The target is a DUF7455 domain-containing protein from Micromonosporaceae, and the chain used here may be just one domain of it. The binder is a nanobody (VHH) of 121 residues.

Target sequence: MTTLLSPEIDTVGELTDRCDRCGAAAKLEVELASGGDLAFCGHHANRYDADIRRIGRKIRIEEGFGWAGK

Starting nanobody: EVQLVESGGGVVQPGGSLRLSCAASGFTIRDHEMSWVRQAPGKGPEWVSSIMEYDGDTLYADSVKGRFTISRDNSKNTLYLQMNSLRPEDTALYYCARDDGSILYQGEDVSSQGTLVTVSS

Folding the sequences together gives this model.
Amino acid sequence: MTTLLSPEIDTVGELTDRCDRCGAAAKLEVELASGGDLAFCGHHANRYDADIRRIGRKIRIEEGFGWAGK
Amino acid sequence: EVQLVESGGGVVQPGGSLRLSCAASGFTIRDHEMSWVRQAPGKGPEWVSSIMEYDGDTLYADSVKGRFTISRDNSKNTLYLQMNSLRPEDTALYYCARDDGSILYQGEDVSSQGTLVTVSS
């Protein structure tokens, strides 16, 4: 069985969840390889960039959000 | 137990100032990223500002840069938001939140209940 080494990343029109760290509107959602989902506002998506890429199976980014330090 | 209690909201005219406080108990605020979040009527909640654990680096949403200042007083275990040059668009319920630092751990969420800021003529 082969496990993906990096997540699948898609852009979507809008997200409706709240950031798991602070409760603000999410700009990024991640489906975990271990099962389950997390959501992050723009600030926390950037803060946890490396961790999200390491643990995520599929990442959905709201259109217009500049993930990774932008 | 772990608790965040905010205060300082109220009604102010455009161009005015308010200072919000968020008193923490049950943990040391210096050890955690602390954030301010606001929710305007009919809108989704918006991240406003954060102060990082230990070094105290500050970050701001573009909409408030230059007008708002986040700070903390570690001796009083209290987080602050100084809001200057207030505009009607800043009208919102403001609350503070703690980040526990573990991306995979979904332990107790810690946020305050909120204090209303109304900017109106």

Residues are numbered sequentially along each chain, without an antibody numbering scheme. The site on the target has three parts: a loop including Asp20, Arg21 and Cys22; a helical stretch carrying His43, His44, Arg47, Tyr48, Asp51 and Ile55; and strand residues including Asp37, Leu38 and Phe40.

Each round mutates the best design so far, called the template, and is compared with it. All structures and effects on binding described here come from computation, with no experiment behind them.

Round 1 tests Asp99Glu, which I read as a large predicted loss for binding. Binder Asp99, in CDR3, forms salt bridges with target Arg21 and Arg47 and hydrogen bonds with His44 and Tyr48. Glutamate keeps the charge but adds a methylene, and the mutant cannot be placed reliably on the target. The network probably depends on reach as well as charge.

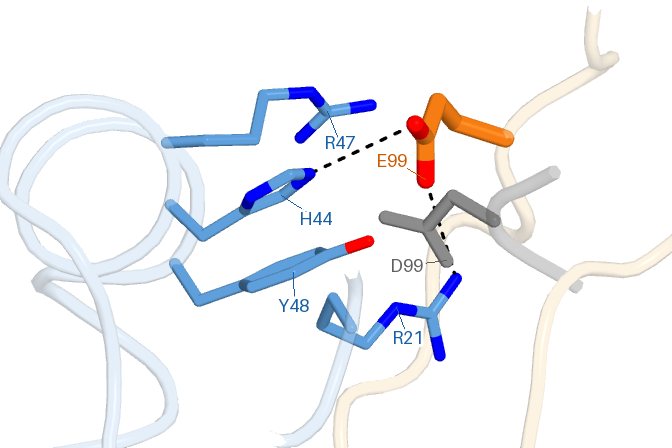
Asp99Glu, with the old side chain in gray, the new one in orange, and target Arg21, His44, Arg47 and Tyr48 in blue. In every panel, a dashed line is a polar contact in that particular model; the discussion ignores those that don't recur across predictions.

In round 2, the predicted effect of Glu33Lys on binding is a large reduction. Binder Glu33, in CDR1, hydrogen-bonds to target His43 and His44 and pairs with Arg47. The lysine variant has no dependable modelled complex, plausibly because a positive charge now faces the arginine.

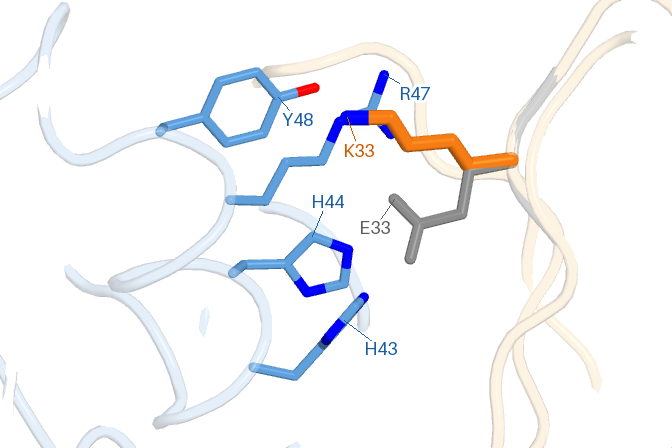
Glu33Lys laid onto the template's pose, with target His43, His44, Arg47 and Tyr48.

Round 3 makes the mutant Asp99Tyr, and computed binding is greatly diminished. A bulky neutral ring cannot replace the aspartate's salt bridges to the two target arginines, and it may crowd the space between them. No convincing binding mode emerges.

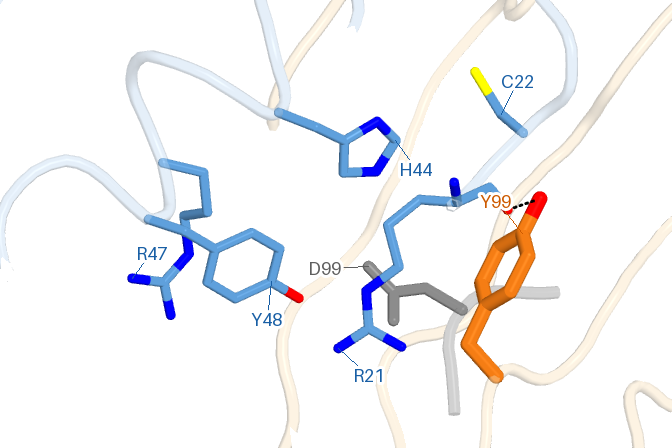
Asp99Tyr with target Arg21, Cys22, His44, Arg47 and Tyr48.

Round 4 evaluates Met52Phe/Tyr54Gly, and the prediction is unfavorable. In the binder's CDR2, Met52 rests against target Arg47, while Tyr54 has no lasting contact. The mutant's placement is uncertain. A rigid ring may fit the arginine less well, or glycine may loosen the loop, but this round cannot separate the two.

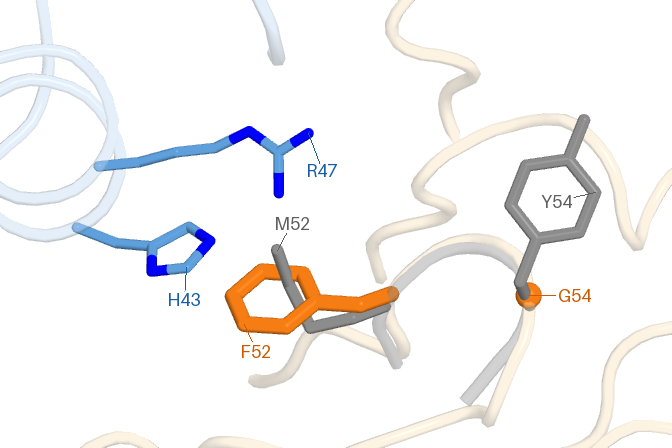
Met52Phe/Tyr54Gly with target His43 and Arg47.

Round 5 brings Gln106Leu, as I see it a large loss for modelled binding. Binder Gln106 lies against target Leu38, so leucine might seem a natural partner, yet no trustworthy complex results. That contact alone does not explain the loss. Perhaps the position needs a polar tip, with target Asp20 and Asp37 nearby.

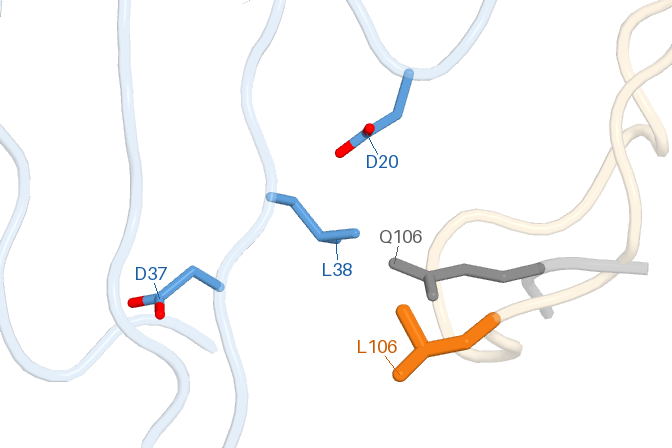
Gln106Leu with target Asp20, Asp37 and Leu38.

In round 6, the computed effect of Met52Ile/Gln106Phe, judged against the template, is a large reduction in binding. A branched side chain replaces the methionine on target Arg47, and an aromatic ring replaces the glutamine on target Leu38. The new contacts cannot be established, and either mutation could be responsible.

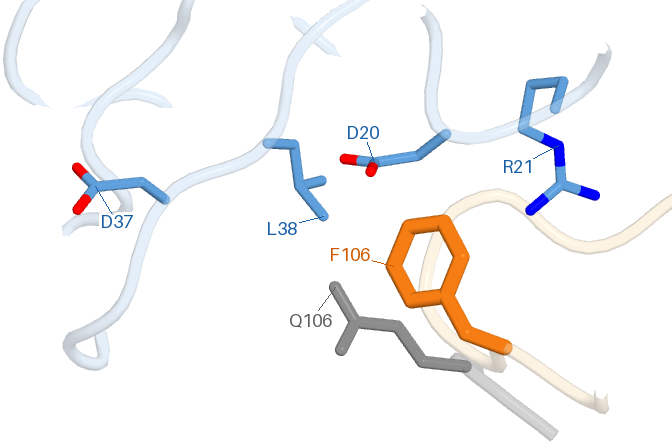
Gln106Phe with target Asp20, Arg21, Asp37 and Leu38.

The mutant in round 7 is Glu33Met, and its predicted binding is sharply diminished. Methionine roughly matches glutamate in length but lacks the carboxylate that engages target His43, His44 and Arg47, and the model finds no secure fit. Together with round 2, this suggests that avoiding a positive charge is not enough: the acid itself matters.

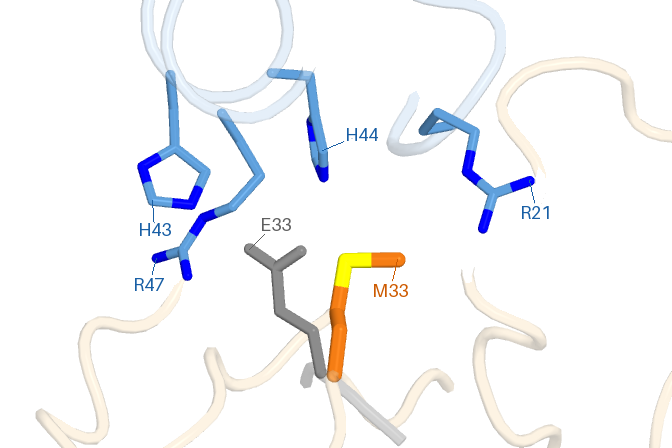
Glu33Met with target Arg21, His43, His44 and Arg47.

Round 8 assesses Ser50Lys/Asp99Glu, and the computed verdict is strongly unfavorable. Binder Ser50 sits against target His43 and hydrogen-bonds to it, which may leave little room for lysine. The mutant gives no reliable geometry, however, and Asp99Glu is very damaging alone, so we learn little about position 50.

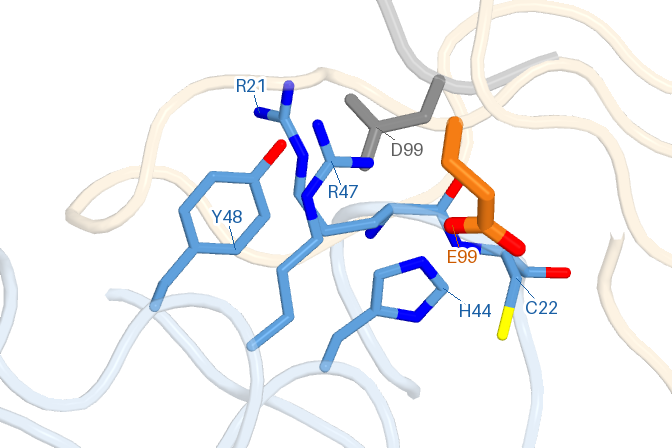
Asp99Glu laid onto the template's pose, with target Arg21, Cys22, His44, Arg47 and Tyr48.

Round 9 tries Met52Ser, which I count as a predicted loss for binding. Serine is probably too short to cover target Arg47 as methionine does, though the complex is too uncertain to confirm this. Here a change at binder position 52 carries a cost on its own.

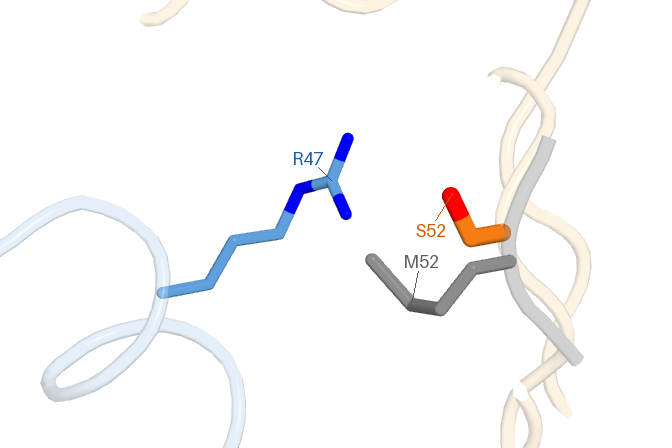
Met52Ser with target Arg47.

In round 10, the expected effect of Ile29Val on binding is neutral. Neither side chain keeps a contact with the target, and trimming one carbon from this CDR1 residue appears to be tolerated. The mutation is not carried forward.

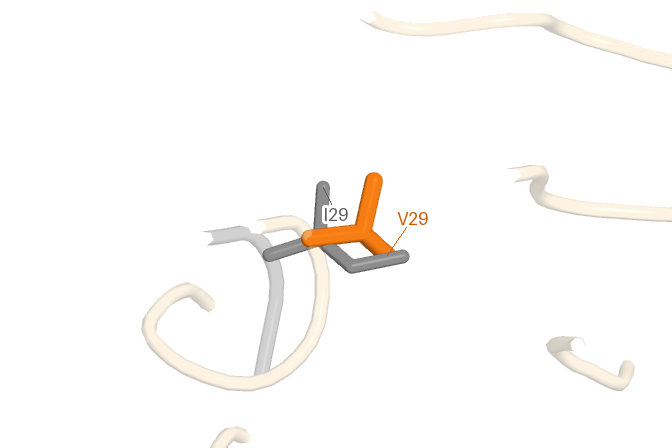
Ile29Val, with no target residue close enough to draw.

Round 11 makes Ser50Asp/Arg98Leu, and modelled binding is much diminished. The first mutation puts a charge where the binder's hydroxyl meets target His43. The second removes a charge from the base of CDR3, where binder Arg98 only grazes target Arg21. With two changes and no credible complex, we cannot assign the blame.

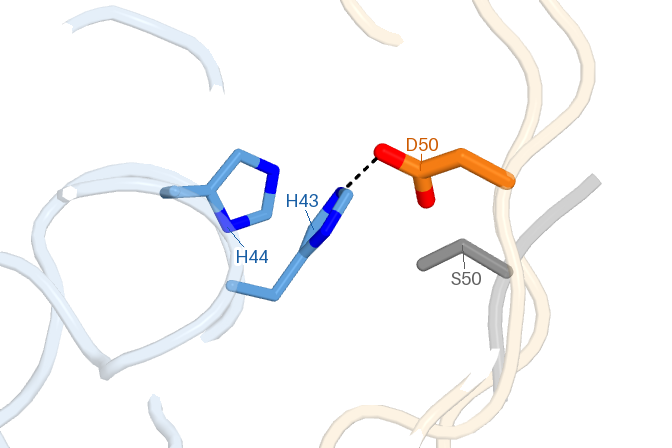
Ser50Asp with target His43 and His44.

Round 12 evaluates Thr28Ile, and the prediction is neutral. Binder position 28 has no persistent contact with the target as threonine or isoleucine, which may be why losing the hydroxyl matters little. The template is still the starting nanobody.

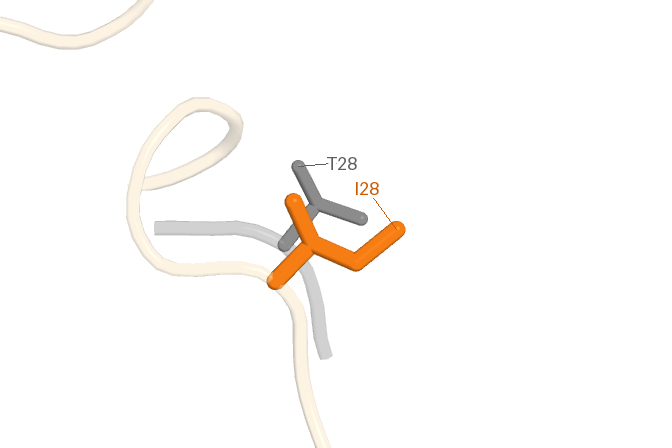
Thr28Ile, with no target residue near enough to appear.

Round 13 tests Ser50Thr/Leu59Val, to my reading a large loss for predicted binding. Binder Ser50 and Leu59 both lie against target His43. Threonine keeps the hydroxyl but adds a methyl group, valine is shorter than leucine, and the mutant settles into no clear position. Crowding at position 50 or lost reach at position 59 could each spoil the fit around the histidine.

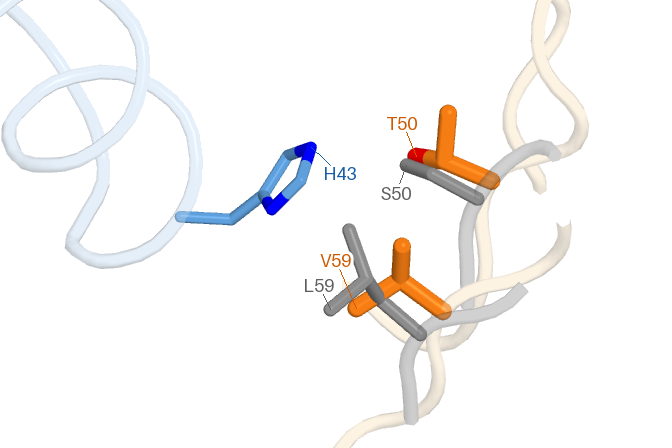
Ser50Thr/Leu59Val with target His43.

In round 14, the predicted effect of Ile103Phe on binding is neutral. Binder Ile103 nestles against target Phe40, Tyr48, Asp51 and Ile55. Phenylalanine keeps these neighbors and also reaches Leu38 and Ile52, while binder Gln106 gains a hydrogen bond to target Asp20. The patch seems to accept either hydrophobic side chain, but extra contacts need not mean a better design. Ile103 stays.

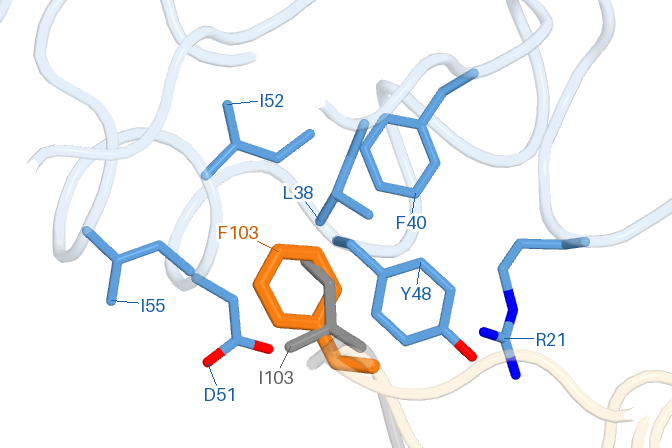
Ile103Phe with target Arg21, Leu38, Phe40, Tyr48, Asp51, Ile52 and Ile55.

The mutant in round 15 is Asp100Gln; its computed binding is enhanced, and it becomes the template. Binder Asp100 forms a salt bridge with target Arg21, whereas glutamine hardly meets it. Elsewhere, binder Gln106 gains a hydrogen bond to the backbone of target Asp37, and binder Trp47 loses contact with target Cys41.

Burying a charge means stripping water from it, and binder Asp99 already pairs with that arginine, so a second acid may not repay the cost. CDR3 may also settle differently. Both explanations are inferences.

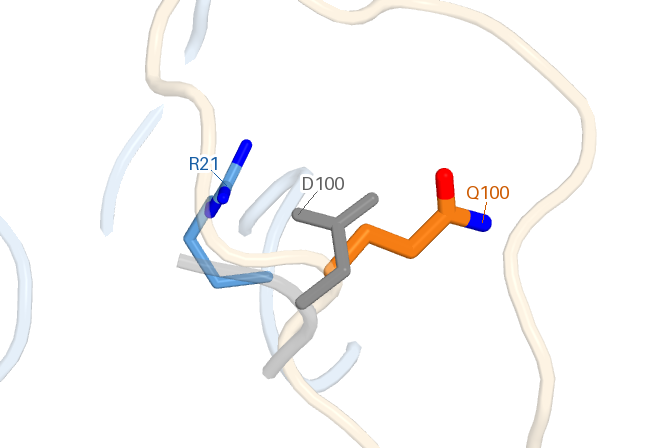
Asp100Gln with target Arg21.

Round 16 evaluates Ser102Asp on this template, and the prediction is favorable. Binder residue 102 makes a backbone hydrogen bond to target Arg21 both before and after, and the contact between binder Trp47 and target Cys41 returns. No new salt bridge appears, so the local contacts do not explain the gain, although longer-range attraction to the arginine is possible. Asp102 is carried forward with Gln100.

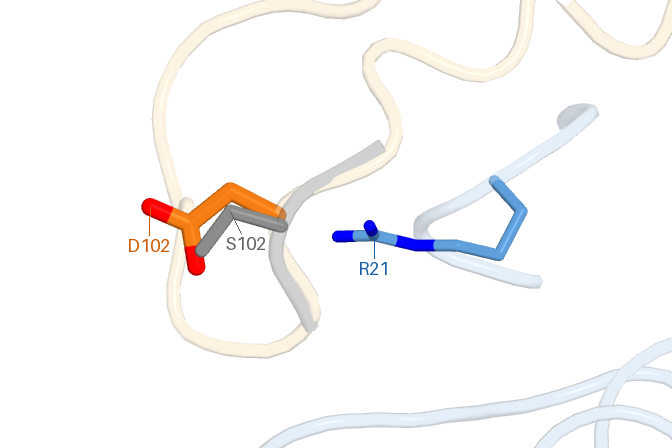
Ser102Asp with target Arg21.

Round 17 brings Arg98Trp/Gln106Lys, which I see as a gain for modelled binding, and both mutations are kept. Binder Trp98, like the arginine before it, only brushes target Arg21. Binder Lys106 retains the contact with target Leu38 and the hydrogen bond to the Asp37 backbone, and now also rests against Asp20. Meanwhile, binder Trp47 and Leu59 lose their contacts with target Cys41 and His43 respectively, and binder Tyr95 loses a hydrogen bond to the backbone of target Gly23. A positive tip may suit the nearby aspartates, but neither mutation is tested alone, so the credit belongs to the pair.

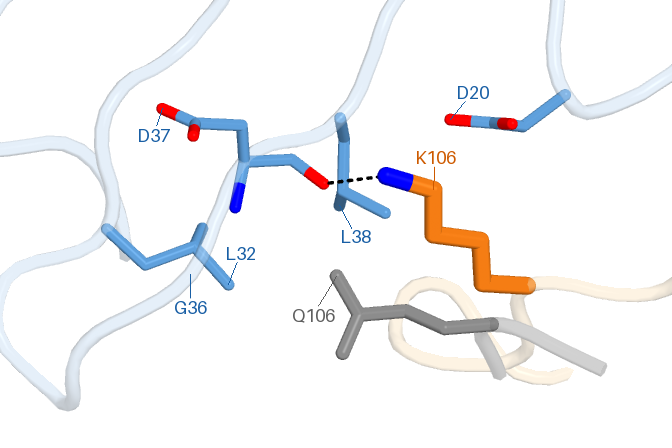
Gln106Lys with target Asp20, Leu32, Gly36, Asp37 and Leu38.

The best design overall is Arg98Trp/Asp100Gln/Ser102Asp/Gln106Lys. Its predicted binding is far better than that of the starting nanobody, and its interface is modelled with confidence.

Final nanobody: EVQLVESGGGVVQPGGSLRLSCAASGFTIRDHEMSWVRQAPGKGPEWVSSIMEYDGDTLYADSVKGRFTISRDNSKNTLYLQMNSLRPEDTALYYCAWDQGDILYKGEDVSSQGTLVTVSS

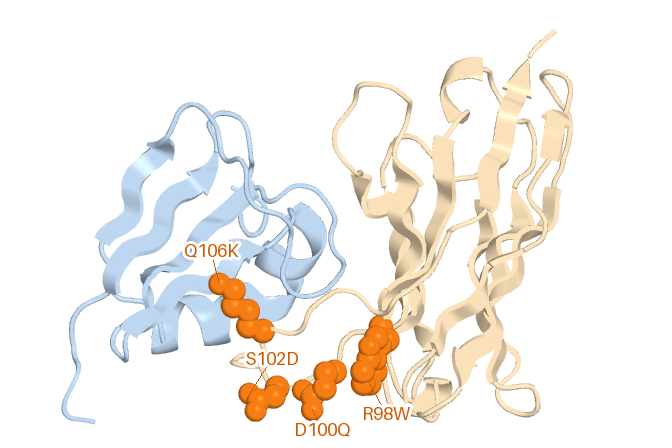
The final complex, with the target in pale blue, the binder in pale orange, and the side chains that differ from the start as orange spheres.

What does this target want from a binder? The predictions favor two well-placed acids: Glu33 facing target His43, His44 and Arg47, and Asp99 facing target Arg21 and Tyr48. They disfavor removing either charge, and even lengthening the acid at 99. They also favor keeping the small Ser50 against target His43 and the long, flexible Met52 over target Arg47, although the evidence for position 50 comes only from double mutants.

Further along CDR3, the predictions prefer glutamine to aspartate at 100, and aspartate to serine at 102, whose backbone holds target Arg21. Either isoleucine or phenylalanine at 103 covers the target patch around Phe40, Tyr48 and Ile55. At 106 they favor a long side chain with a polar or positive tip, glutamine or, together with Trp98, lysine, and they argue against a purely hydrophobic one.